Q: The target is the bacterial polar-differentiation response regulator DivK: MSDNYTPYALVADDDVIIRMDAVDILETAGFRVKEASNVEEALELLESDADRFQLLFTDVQMPPSELTGFDLAHKCSKNWPHISILIASGMMLPGENDLPDGAVFVRKPFSAKVVYDHLQVILPDGKKPEPLKTMAS

The starting antibody Fv, numbered sequentially along each chain, is: VH: QVQLVQSGAEVKKPGASVKVSCKASGYTFTNYYINWVRQAPGQGLEWMGDINLDDGKTQYDKKFQGRVTMTRDTSISTAYMELSRLRSDDTAVYYCARGTNPDKPIRSFHVWGQGTTVTVSS VL: DIQMTQSPSFLSASVGDRVTITCRASQGIDAKLAWYQQKPEKAPKRLIYAAFILQSGVPSRFSGSGSGTEFTLTISSLQPEDFATYYCQQDKSYPYTFGQGTKLEIK

A: Every structure and outcome here is a computed prediction, with no experiment to confirm it.

Q: Take D to F at VH position 103, in CDR-H3, where aspartate grazes target P124. Would this variant bind less well than the starting design?

A: No, it is predicted to bind better, and becomes the current lead. Phenylalanine rests against target P81 and H82, whose rings probably suit a nonpolar neighbour better than a charged one. VH K104 also gains contact with target S84, while VH I106 leaves target V121.

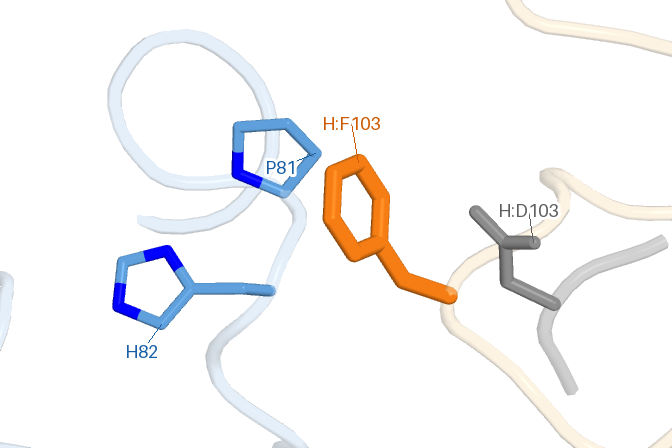
VH D to F at position 103 beside target P81 and H82, with the old side chain gray, the new one orange and target residues blue. These views use one predicted model apiece and draw its polar contacts as dashes; some don't hold up in repeat predictions, and the text doesn't count them.

Q: VL I53, in CDR-L2, sits against target V104, H118 and V121. Does I to M at position 53 improve complementarity?

A: No, predicted binding worsens greatly, and the binder cannot be placed reliably. Branched isoleucine may fit between the target's strand and helix better than longer, flexible methionine.

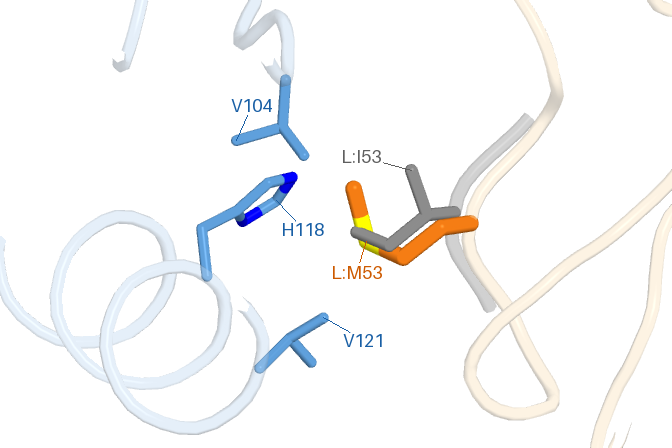
VL I to M at position 53, with target V104, H118 and V121.

Q: VH P105, in CDR-H3, contacts target I122, L123 and P124. Is P to L at position 105 enhancing, neutral or detrimental?

A: Strongly detrimental to predicted affinity, with no dependable bound arrangement. Proline probably supplies both a compact packing surface and a backbone constraint that shapes the loop.

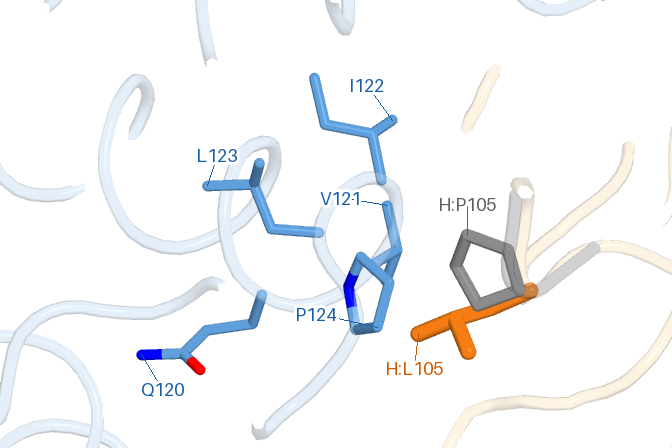
VH P to L at position 105, with target I122, L123 and P124.

Q: VH F103 lies against target P81 and H82. Is binding better after F to L at position 103, or not?

A: Not better; it is predicted to be about unchanged, so phenylalanine stays. Leucine keeps only the H82 contact, suggesting that a sizeable nonpolar group suffices without being aromatic.

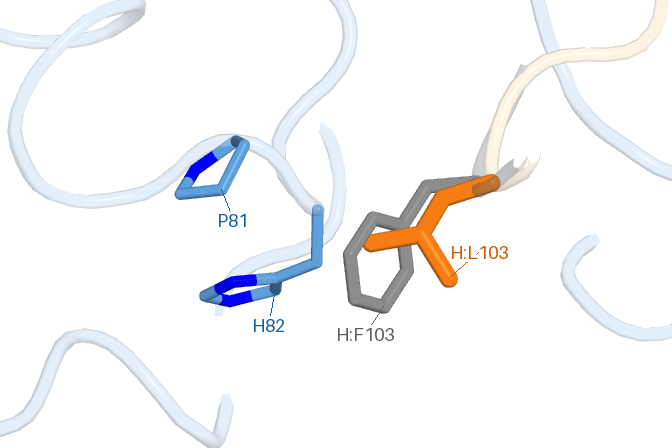
VH F to L at position 103, with target P81 and H82.

Q: Now combine VH F to G at position 103, VH P to V at position 105 and VL A to S at position 31, in CDR-L1. The phenylalanine meets target P81 and H82, the proline I122 through P124, and the alanine just reaches V121. Does this strengthen the binder's hold?

A: No, modelled binding gets much weaker, and the placement is uncertain. Losing both rings may loosen CDR-H3, but no single edit can be blamed.

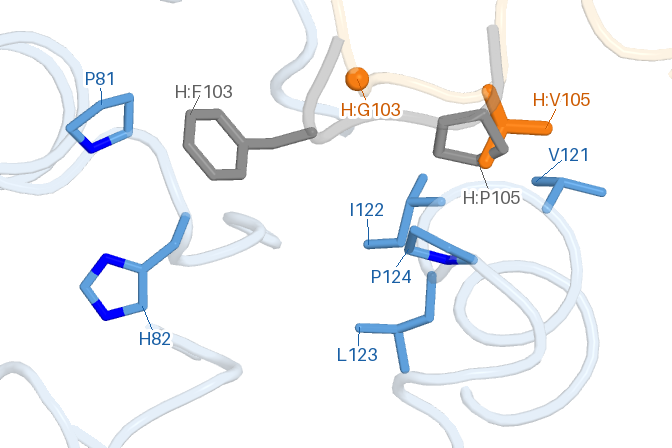
VH P to V at position 105 and F to G at position 103, with target P81, H82 and V121 through P124.

Q: In VH CDR-H3, T100 brushes target D101, N101 brushes target P81, and K104 hydrogen-bonds to the P81 backbone and contacts target S84. With T to K at position 100, N to M at position 101 and K to H at position 104, is binding stronger or weaker?

A: Far weaker, by prediction. No trustworthy complex emerges, so contacts cannot tell us which edit matters.

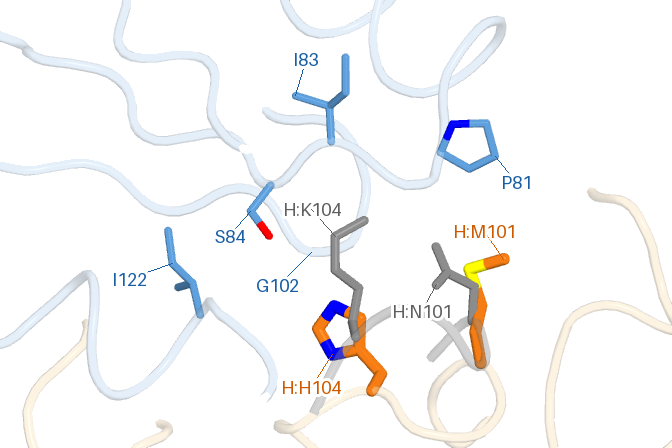
VH K to H at position 104 and N to M at position 101, with target P81, S84 and G102.

Q: VL A31 only skims target V121. Would the variant with A to K at position 31 bind less well than the current lead?

A: No, it is expected to bind better, and becomes the current lead, retaining VH F103. Lysine makes fuller contact with V121, probably because its long hydrocarbon stem reaches further than alanine's methyl.

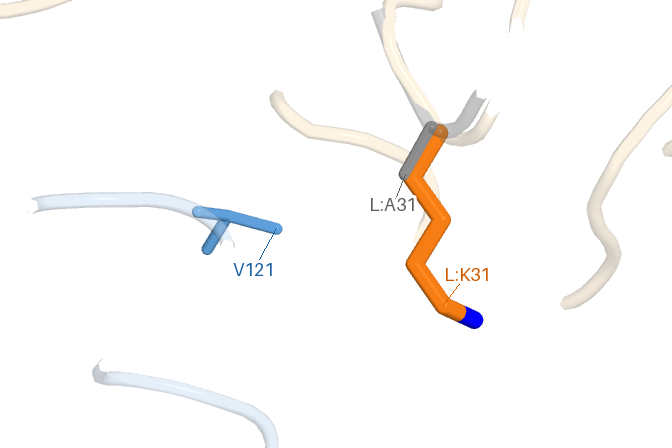
VL A to K at position 31, with target V121.

Q: Consider VH N to D at position 52, in CDR-H2, VH K to L at position 104, and VL K to Y at position 92, in CDR-L3. Only K104 steadily touches the target, at P81 and S84. Does complementarity improve?

A: No, computed binding worsens. Leucine lies against target G102 and I122 instead. VH Y32 and N101 gain hydrogen bonds to target D101, but VH P105 loses target I122 through P124. That trade may be unfavourable, though this variant cannot separate the edits.

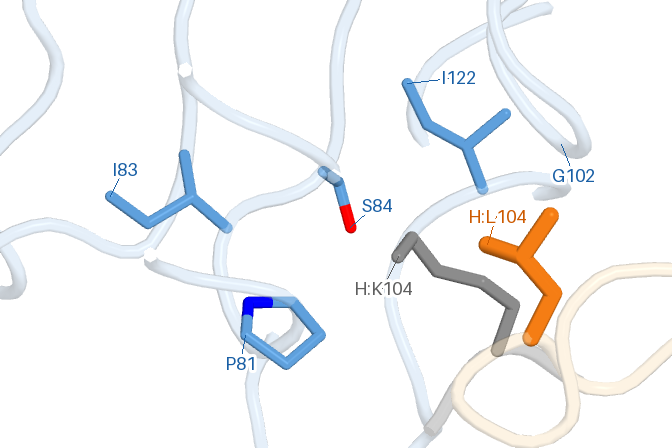
VH K to L at position 104, with target P81, S84, G102 and I122.

Q: VH T100 grazes target D101, VH K104 meets P81 and S84, and VH P105 covers I122 through P124. How would you classify T to H at position 100, K to Q at position 104 and P to M at position 105 together?

A: Detrimental, in the prediction. Histidine finds no stable partner, glutamine hydrogen-bonds to the target's D101 backbone, and methionine keeps only P124. VL S56 gains contact with target P94. Reduced packing at VH 105 may contribute to the decline.

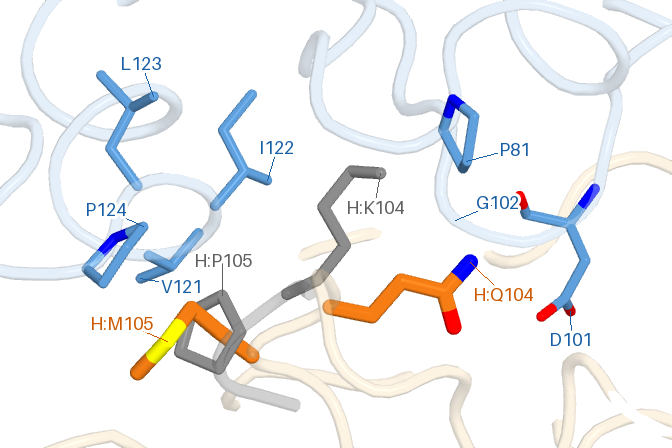
VH P to M at position 105 and K to Q at position 104, with target P81, D101 and I122 through P124.

Q: VL S56, in CDR-L2, touches target L99. Is binding better after S to Q at position 56?

A: No, it is predicted to be worse. Glutamine contacts target E96 and L99 and hydrogen-bonds to their backbones, but VL framework G57 loses its backbone hydrogen bond with target P94. The larger side chain may displace its neighbour, costing more than it adds.

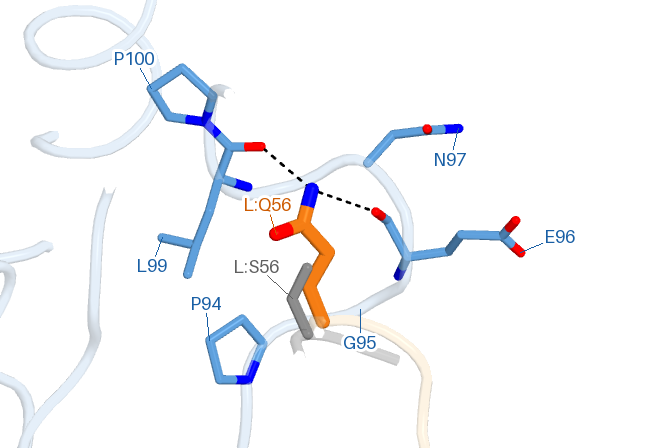
VL S to Q at position 56, with target P94, E96 and L99.

Q: VH K104 bonds to the target's P81 backbone and touches S84. Does K to L at position 104 alone strengthen the hold?

A: No, modelled binding gets weaker. Leucine settles against target G102 and I122. Its side chain cannot hydrogen-bond, and in this version of the loop the new packing apparently fails to compensate.

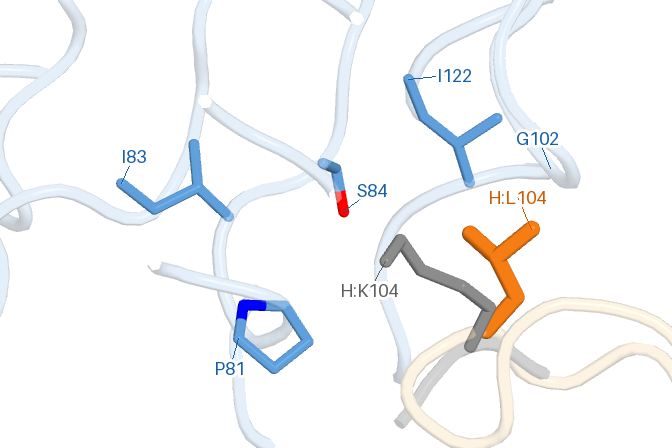
VH K to L at position 104, near target P81, S84, G102 and I122.

Q: VH L53, in CDR-H2, has no lasting target contact. With L to T at position 53, is binding stronger or weaker?

A: Weaker, as computed. Threonine makes no lasting contact either, so the contacts leave this unexplained.

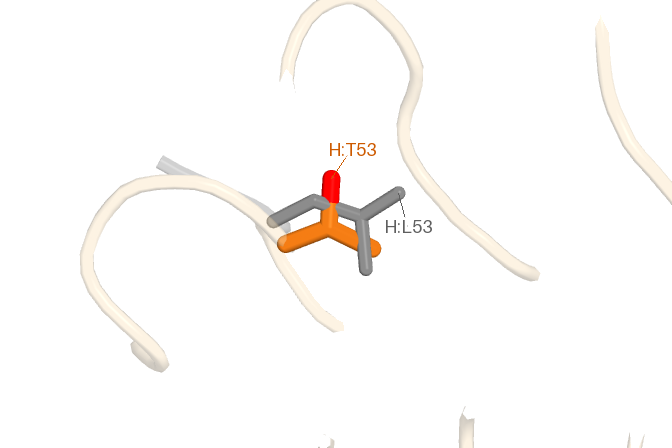
VH L to T at position 53, with no target residue close enough to draw.

Q: VL F52, in CDR-L2, lies on the target's helical D117, H118 and V121. Would F to Q at position 52 bind less well than the current lead?

A: Yes, far less well in the prediction, with no reliable placement. Polar, flexible glutamine probably cannot replace the ring's broad surface against the helix.

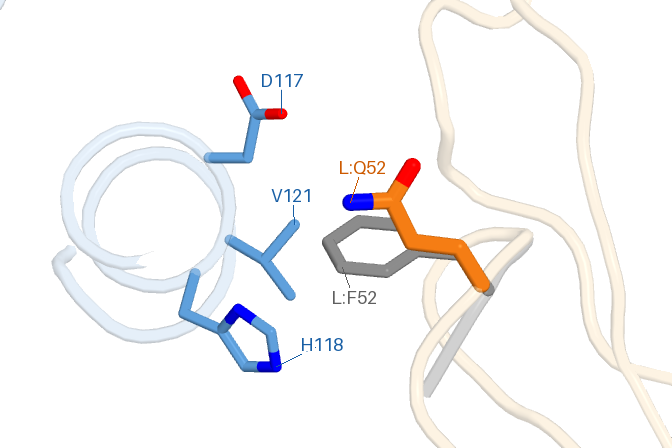
VL F to Q at position 52, with target D117, H118 and V121.

Q: In VH, combine L to T at position 53, P to K at position 102, in CDR-H3, and K to L at position 104. Of these, only K104 consistently meets the target, at P81 and S84. Does complementarity improve?

A: Yes, predicted binding improves greatly, and all three edits enter the current lead. T53 and K102 make no steady contact, while L104 only brushes target P81, H82, S84 and I122, so their contacts do not explain the gain. Two of these edits are unfavourable alone. Removing proline may reshape the loop to accommodate leucine, but that edit is not isolated, so the credit belongs to the combination.

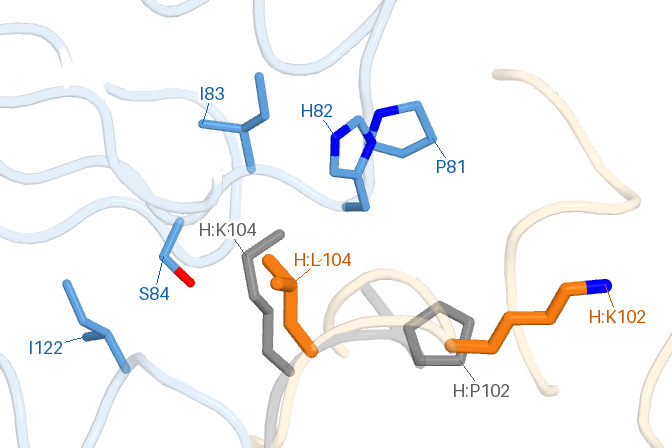
VH K to L at position 104 and P to K at position 102, with target P81, H82, S84 and I122.

Q: VL F52 covers target D117, H118 and V121. Is F to I at position 52 enhancing, neutral or detrimental?

A: Severely detrimental to predicted affinity. Isoleucine keeps no steady target contact. Taken with the glutamine variant, this suggests that the ring's size and flat shape matter beyond hydrophobicity.

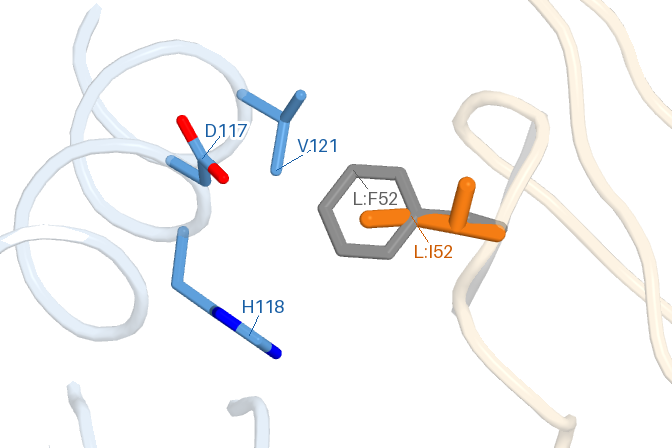
VL F to I at position 52, with target D117, H118 and V121.

Q: Which design is best overall?

A: The one carrying VH T53, K102, F103 and L104 with VL K31, predicted to bind far better than the start, with a confidently modelled interface: VH: QVQLVQSGAEVKKPGASVKVSCKASGYTFTNYYINWVRQAPGQGLEWMGDINTDDGKTQYDKKFQGRVTMTRDTSISTAYMELSRLRSDDTAVYYCARGTNKFLPIRSFHVWGQGTTVTVSS VL: DIQMTQSPSFLSASVGDRVTITCRASQGIDKKLAWYQQKPEKAPKRLIYAAFILQSGVPSRFSGSGSGTEFTLTISSLQPEDFATYYCQQDKSYPYTFGQGTKLEIK

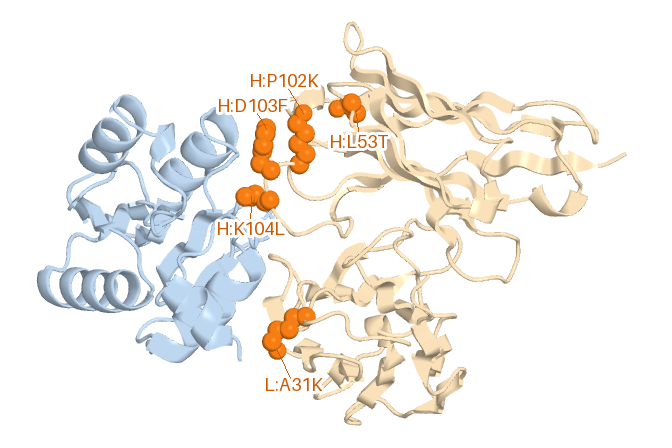
The whole final complex, with the target pale blue, the binder pale orange and side chains that differ from the start as orange spheres.

Q: What does this target want from a binder?

A: The predictions favor closely fitted nonpolar contact around target H118 and V121: an aromatic ring at VL 52, isoleucine at VL 53 and a long side chain at VL 31, supported by VL A50 and, at target V104, VL Y49. In VH, they favor a sizeable nonpolar residue at 103 against target P81 and H82, and proline at 105 against target I122 through P124, while VH R98 keeps a salt bridge with target D101.

They disfavor replacing VL F52, VL I53 or VH P105, or enlarging VL S56 to glutamine. VH T53 and L104 are favored together with VH K102, but neither is favored alone.